# A nanobody against a DUF7343 domain-containing protein

Target, a DUF7343 domain-containing protein or one domain of it: MKTYYAPGNGNGRENTAVVLKTLKPEERSIVNVLDAHGGTYLQKYITREAGLSRLKTHRMVAALSERGIVQVEKYGNTNQVKLAKWFHDGMHQP

Starting nanobody: QVQLVESGGGLVQAGGSLRLSCAASGITGKINMAAWYRQDPGKQRALVARIYGRTLTNYDDSVKGRFTISRDNAKNTVHLQMNSLKPEDTAVYYCNANLDFDDDDYWGQGTQVTVSS

Backbone model:
Amino acid sequence: MKTYYAPGNGNGRENTAVVLKTLKPEERSIVNVLDAHGGTYLQKYITREAGLSRLKTHRMVAALSERGIVQVEKYGNTNQVKLAKWFHDGMHQP
Amino acid sequence: QVQLVESGGGLVQAGGSLRLSCAASGITGKINMAAWYRQDPGKQRALVARIYGRTLTNYDDSVKGRFTISRDNAKNTVHLQMNSLKPEDTAVYYCNANLDFDDDDYWGQGTQVTVSS
């Protein structure tokens, strides 16, 4: 069962903070690695820097994508992973 | 280029149902976020429902339990199932979306929903 979740319409920072509290520790590590690299990074490098197995990184990226927190596209033999604009803007608004 | 096209609006009696659809064309990516807004004459557009990714939804309190937003990943379409319609649901409904790897914000032209007593 997917949880109803009500991100706010006006303040992306508040929405991001609430969503961050719902993340598993491994999902949060992935988000933090992405943020440290300007919001976009290759999944193979995320695996290394988050300190996760390749399989766990794949599963966690998929779980984040299901909730629209990250966007994923194939890039050679790996994936390019990007924080969704609504989420990334909330992390960096003044 | 990128276009959002709404359909499924129309006239319906109170207590009835409509299913709105929003199709994205001119794209190669997938919808990341989609929303339905309504506009009453002389007012700003107001959020009705939003979906992030496949699963994370938000609804205006006035439509909770009656409306369901959903998406079809295979067709890049978004739907609003509108049940138990009331005369106060009468408005122009607009589709809004953001796409994967595209930072632009897209809007449809709107579709009229009219609920009669």
């Amino acid at each position: 069962m997917k949880t109803y979740y009500a991100p706010g319409n006006g303040n992306g920072r508040e929405n991001t903070a609430v969503v961050l509290k719902t993340l598993k520790p491994e999902e949060r590590s992935i988000v933090n690695v992405l943020d440290a690299h300007g919001g976009t990074y290759l999944q193979k490098y995320i695996t290394r820097e988050a300190g996760l197995s390749r399989l766990k990184t794949h599963r966690m990226v998929a779980a984040l994508s299901e909730r629209g927190i990250v966007q994923v596209e194939k890039y050679g033999n790996t994936n390019q992973v990007k924080l969704a604009k609504w989420f990334h803007d909330g992390m960096h608004q003044p | 280029q990128v276009q959002l096209v709404e359909s499924g609006g129309g006239l319906v009696q109170a207590g009835g149902s409509l299913r709105l659809s929003c199709a994205a064309s001119g794209i190669t990516g997938k919808i990341n976020m989609a929303a339905w807004y309504r506009q009453d004459p002389g007012k700003q557009r107001a959020l009705v429902a939003r979906i992030y990714g496949r699963t994370l939804t938000n609804y205006d309190d006035s439509v909770k339990g009656r409306f369901t937003i959903s998406r079809d990943n295979a067709k890049n379409t978004v739907h609003l199932q509108m049940n138990s319609l009331k005369p106060e649901d009468t408005a122009v409904y607009y589709c809004n979306a953001n796409l994967d790897f595209d930072d632009d914000d897209y809007w449809g032209q709107g579709t009229q929903v009219t609920v009669s007593s």

Residues are numbered sequentially along each chain, not by an antibody convention. All structures and all changes in binding were computed, and none was checked by experiment.

In the starting model, the binder's CDR2 lay against target P7, E66 and W86, and CDR1 met target G68 and Q71. CDR3 covered the target's strand residues Q71, V72, E73, Q80 and K82 and reached K85. Each round tested one replacement in the binder against the incumbent, the best design up to that point.

## Round 1: F101T

F101 in CDR3 rested against target Q71, V72, E73, Q80 and K82, and its backbone hydrogen-bonded to Q71. Replacement by threonine was computed to be strongly unfavorable. The variant could not be placed reliably on the target, perhaps because a small, branched side chain could not cover the strands as the ring had.

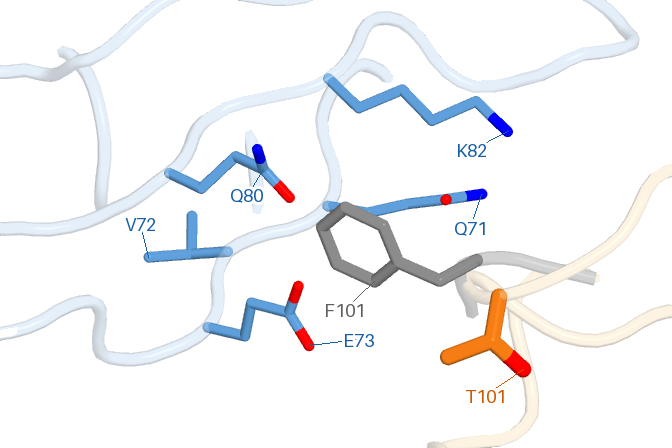
F101T laid onto the earlier pose beside target Q71, V72, E73, Q80 and K82, with the old side chain gray, the new one orange and target residues blue. Dashes in these pictures mark polar contacts in a single prediction; the text counts only contacts that most of the models share.

## Round 2: N32P

N32 in CDR1 touched target Q71 and formed hydrogen bonds with it and with the backbone of target G68. Proline was expected to reduce affinity sharply. No dependable binding geometry emerged. Proline lacks the side-chain amide that suits such polar partners, and it may also have distorted the loop.

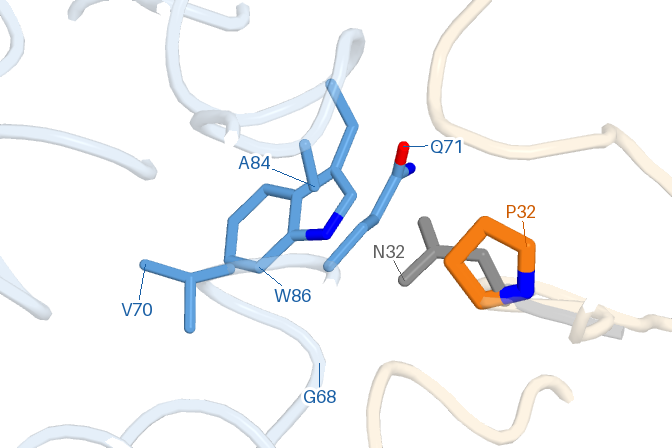
N32P superimposed on the earlier pose, near target G68, Q71 and W86.

## Round 3: N58Q

N58 in CDR2 only grazed target Y4, Y5 and A6. Lengthening it to glutamine was expected to enhance affinity, and the variant became the incumbent. The binder shifted, with Q58 lying against target P7 and G8 and hydrogen-bonding to the P7 backbone. The extra methylene probably brought the amide within reach of this glycine-rich loop, which offers mainly backbone groups as partners.

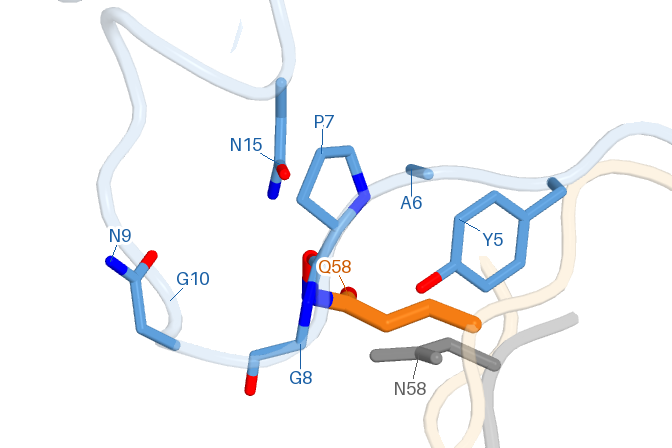
N58Q with target Y5 through G10 and N15.

## Round 4: D100N

D100 in CDR3, which leaned on target Q71, was replaced by its neutral counterpart, asparagine. The change was computed to be unfavorable. N100 still touched Q71, so the contacts did not explain the result, although the lost negative charge may have mattered.

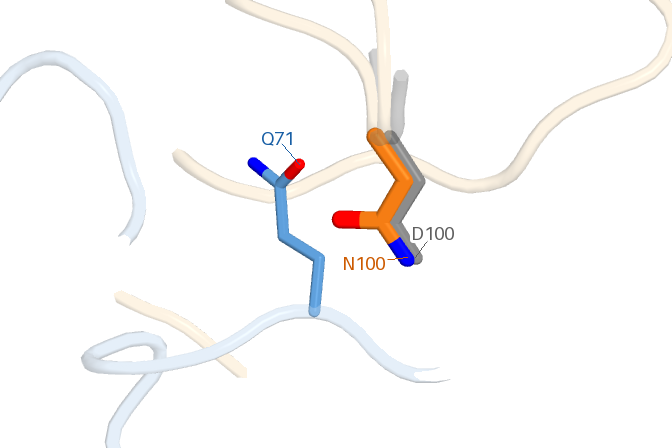
D100N beside target Q71.

## Round 5: F101Y

In the incumbent, F101 covered target Q71, V72, E73 and K82 and kept its backbone bond to Q71. Tyrosine added only a hydroxyl group. A large reduction in affinity was expected, and the complex could not be modelled with confidence. Aromatic character alone seemed insufficient: the hydroxyl may have lacked room, or a partner to compensate for shedding water.

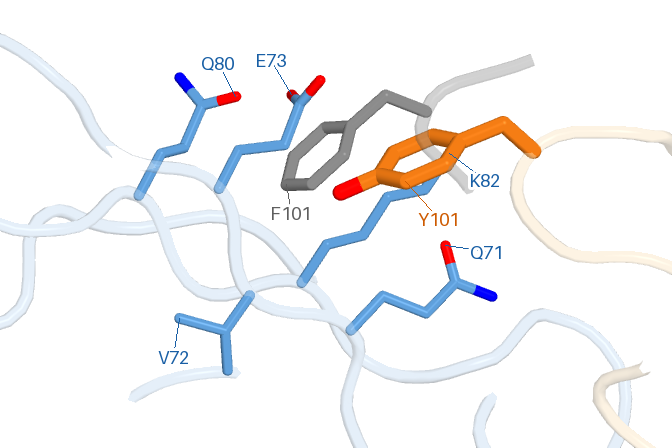
F101Y among target Q71, V72, E73, Q80 and K82.

## Round 6: L56S

L56 in CDR2 nestled among target Y4, V19, R67 and W86. Serine at this position was computed to be unfavorable. S56 merely brushed R67, and the binder moved. Binder N32 and M33 gained contacts with target W86, as did binder Q58 with target N15, but hydrogen bonds from binder Y52 to target N15 and from binder T55 to target E66 disappeared. The leucine's nonpolar bulk had probably helped hold CDR2 in place.

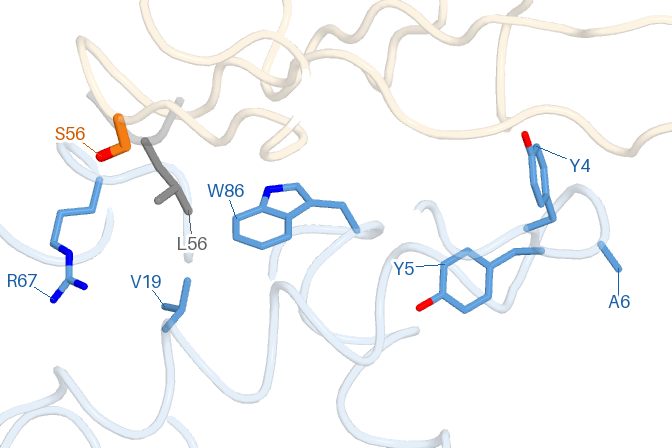
L56S with target Y4, V19, R67 and W86.

## Round 7: D100V

Binder D100, in contact with target Q71, was exchanged for nonpolar valine. This replacement was expected to reduce affinity. V100 preserved the contact, again leaving no visible cause. Valine and asparagine both removed the charge, which suggested an electrostatic role for the aspartate.

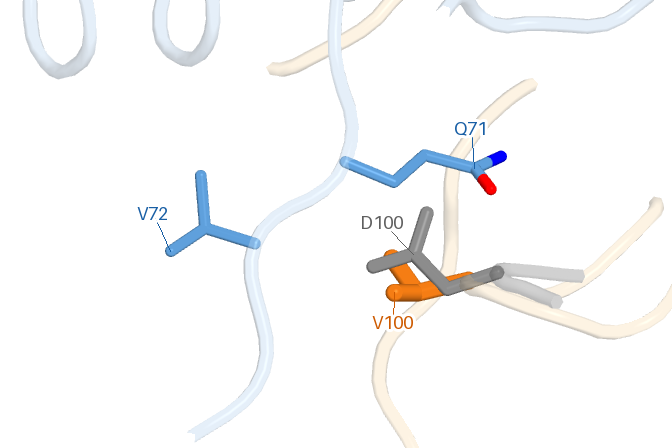
D100V next to target Q71 and V72.

## Round 8: N32A

In the incumbent's model, N32 lay against target Q71 without its original hydrogen bonds. Trimming it to alanine was computed to be unfavorable. A32 scarcely reached Q71, so the asparagine appeared to supply useful contact even when those bonds were not seen.

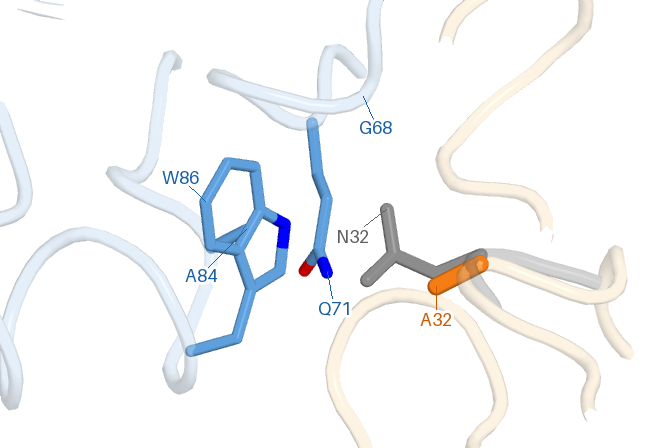
N32A near target G68, Q71, A84 and W86.

## Round 9: N32Q

Binder N32, beside target Q71, was next extended to glutamine. Affinity was expected to fall steeply. Q32 touched both Q71 and target A84, but the binder had changed position. The longer side chain may have been accommodated only at the expense of the overall fit.

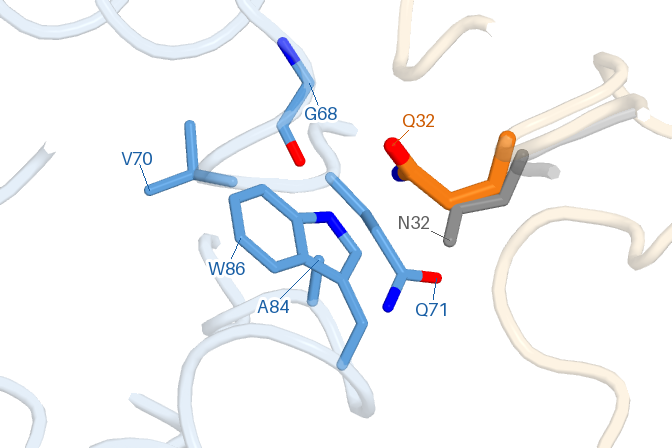
N32Q with target G68, V70, Q71, A84 and W86.

## Round 10: R50F

R50 in CDR2 made only glancing contact with target G10 and N15. Phenylalanine was computed to be unfavorable there. In a shifted pose, F50 met target N15 and W86, binder M33 also reached W86, and binder Y37 reached target Y5. However, binder T55 lost its hydrogen bonds to target E66, and binder L56 parted from W86. The new packing apparently did not repay those losses.

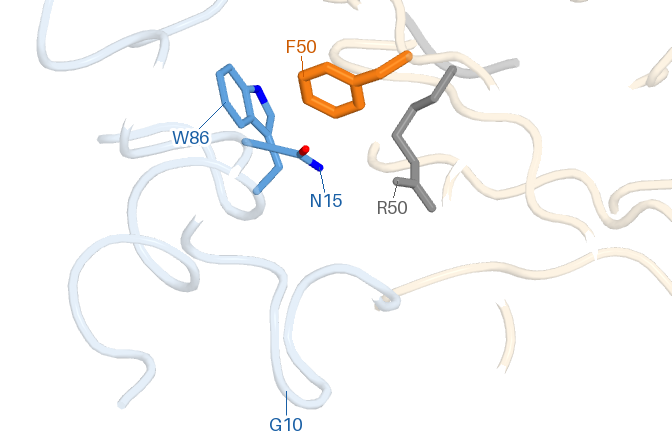
R50F beside target G10, N15 and W86.

## Round 11: N32Y

Tyrosine took the place of binder N32, the neighbor of target Q71. The computed effect was strongly unfavorable, and no trustworthy arrangement of the complex was found. Taken with the glutamine result, this suggested little room for anything larger than asparagine.

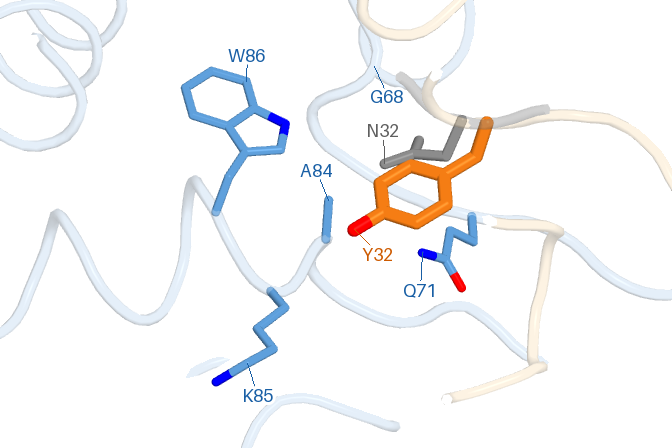
N32Y near target G68, Q71, A84, K85 and W86.

## Round 12: L56V

Binder L56, surrounded by target Y4, V19, R67 and W86, was shortened to valine. The replacement was expected to reduce affinity. V56 retained only R67. As the pose changed, binder Y52 settled against target N15, while binder T55 lost its main-chain hydrogen bond with target E66. The position seemed to need leucine's reach as well as its nonpolar character.

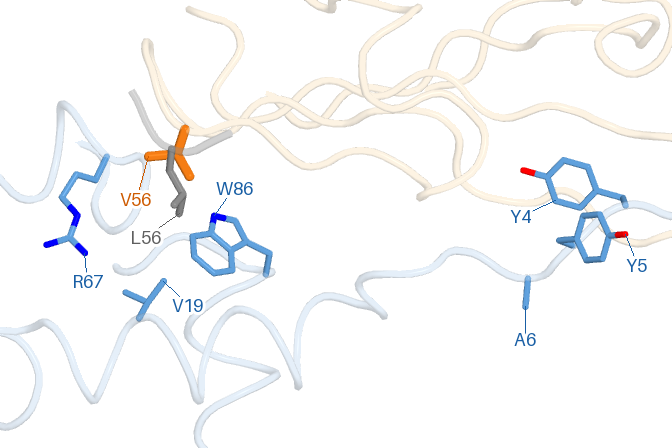
L56V among target Y4, V19, R67 and W86.

## Round 13: D100P

Binder D100, resting on target Q71, was changed to proline. This was computed to be highly unfavorable, and the variant's placement was uncertain. Besides removing the charge, proline restricts the backbone, which may have disturbed the presentation of the adjacent F101.

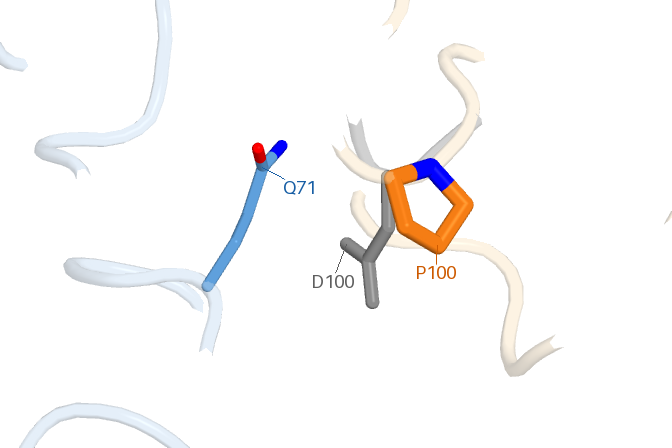
D100P beside target Q71.

## Round 14: G53K

G53 in CDR2 skimmed target S65, E66, R67 and G68, at the end of a helix. Introducing lysine was expected to reduce affinity greatly. The model gave no reliable pose. A long side chain may have collided with the helix, or the binder's turn may have required glycine's flexibility.

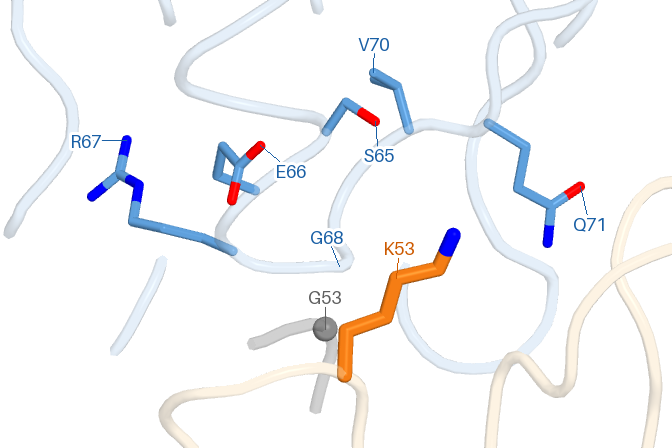
G53K with target S65 through G68, V70 and Q71.

## Round 15: F101L

Leucine replaced binder F101, which spanned target Q71, V72, E73 and K82 and bonded to Q71 through its backbone. The exchange was computed to be very unfavorable, with no convincing bound geometry. Since threonine, tyrosine and leucine all fared badly, this surface probably favored a flat ring without a polar tip.

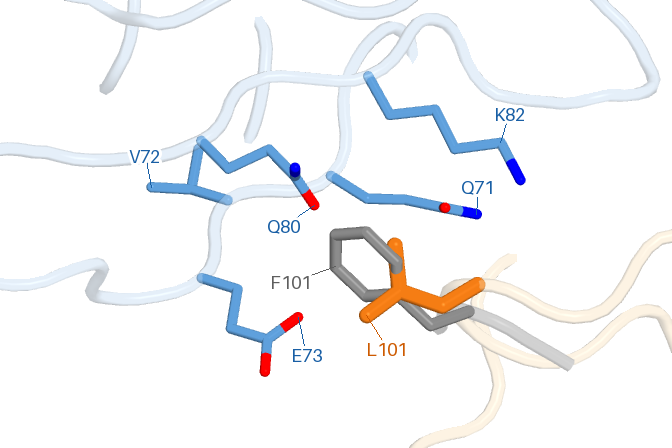
F101L against target Q71, V72, E73, Q80 and K82.

## Round 16: T57L

T57 in CDR2 engaged target Y4 and A6 through hydrogen bonds between the two backbones. Replacement by leucine was expected to enhance affinity greatly, and it joined N58Q in the new incumbent. L57 kept those bonds and added side-chain contact with target T3 and Y5, while binder R54 gained contact with target M1. Alternate side chains of a strand point the same way, so leucine probably reinforced the pairing by covering the face that carried T3 and Y5.

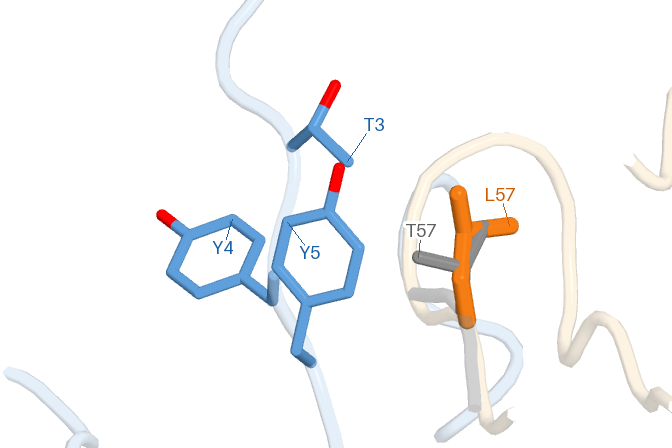
T57L alongside target T3, Y4 and Y5.

## Round 17: L56R

Binder L56, now against target Y4, Y5, R67 and W86, was replaced by arginine. The result was computed to be strongly unfavorable. R56 touched target V19 instead, and the binder moved. Binder R54 and T55 lost contact with target M1, and T55 lost its backbone bond to target Y4. A long, positively charged side chain was probably ill suited to an aromatic site bordered by R67.

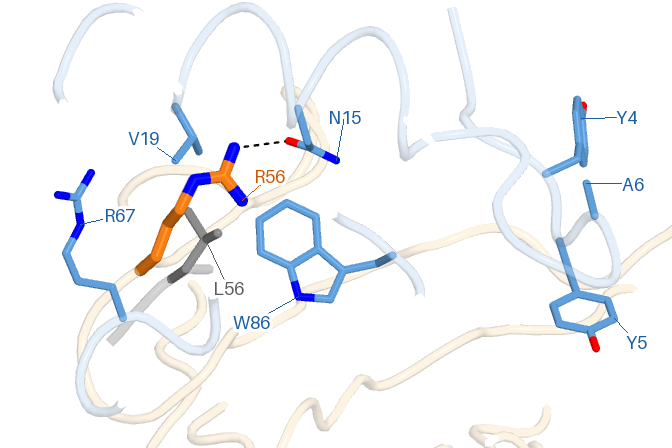
L56R with target Y4, Y5, V19, R67 and W86.

## The resulting design

The best design carried N58Q and T57L, and its affinity was expected to be much greater than that of the starting nanobody.

Final sequence: QVQLVESGGGLVQAGGSLRLSCAASGITGKINMAAWYRQDPGKQRALVARIYGRTLLQYDDSVKGRFTISRDNAKNTVHLQMNSLKPEDTAVYYCNANLDFDDDDYWGQGTQVTVSS

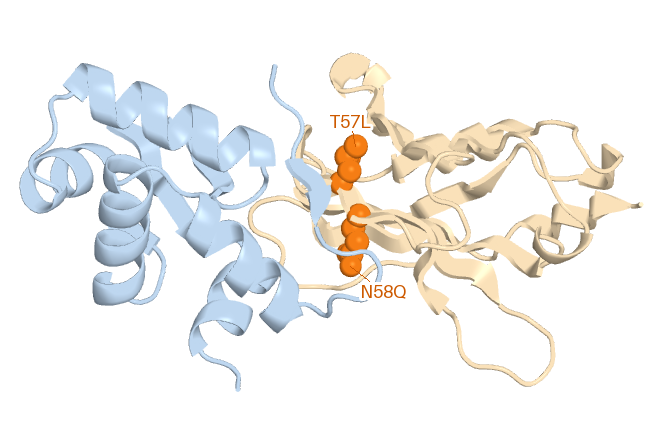
The final complex, with the target pale blue, the binder pale orange and the changed side chains, L57 and Q58, as orange spheres.

## What the target wants from a binder

The predictions favored a CDR2 that paired with the target's N-terminal strand. In the confidently modelled final complex, binder T55 bonded to the backbones of target Y4 and E66, and binder L57 to those of target Y4 and A6. Position 57 benefited from a nonpolar side chain reaching target T3 and Y5. Position 58 benefited from an amide long enough to bond with target N15 and the P7 and G10 backbones. Leucine suited position 56, near target W86, better than shorter or charged residues.

Around target Q71, the predictions favored phenylalanine at binder position 101, aspartate at 100 and the compact amide of asparagine at 32. Salt bridges from binder R54 to target E66 and from binder D103 to target K82 also featured, as did binder Y52 against target W86, but these positions were not varied.

The predictions argued against proline at binder positions 32 and 100, larger residues at 32, lysine in place of G53, and even conservative replacements of F101. They also argued against gaining new contacts, as R50F did, at the cost of the hydrogen bonds to the backbone of target E66.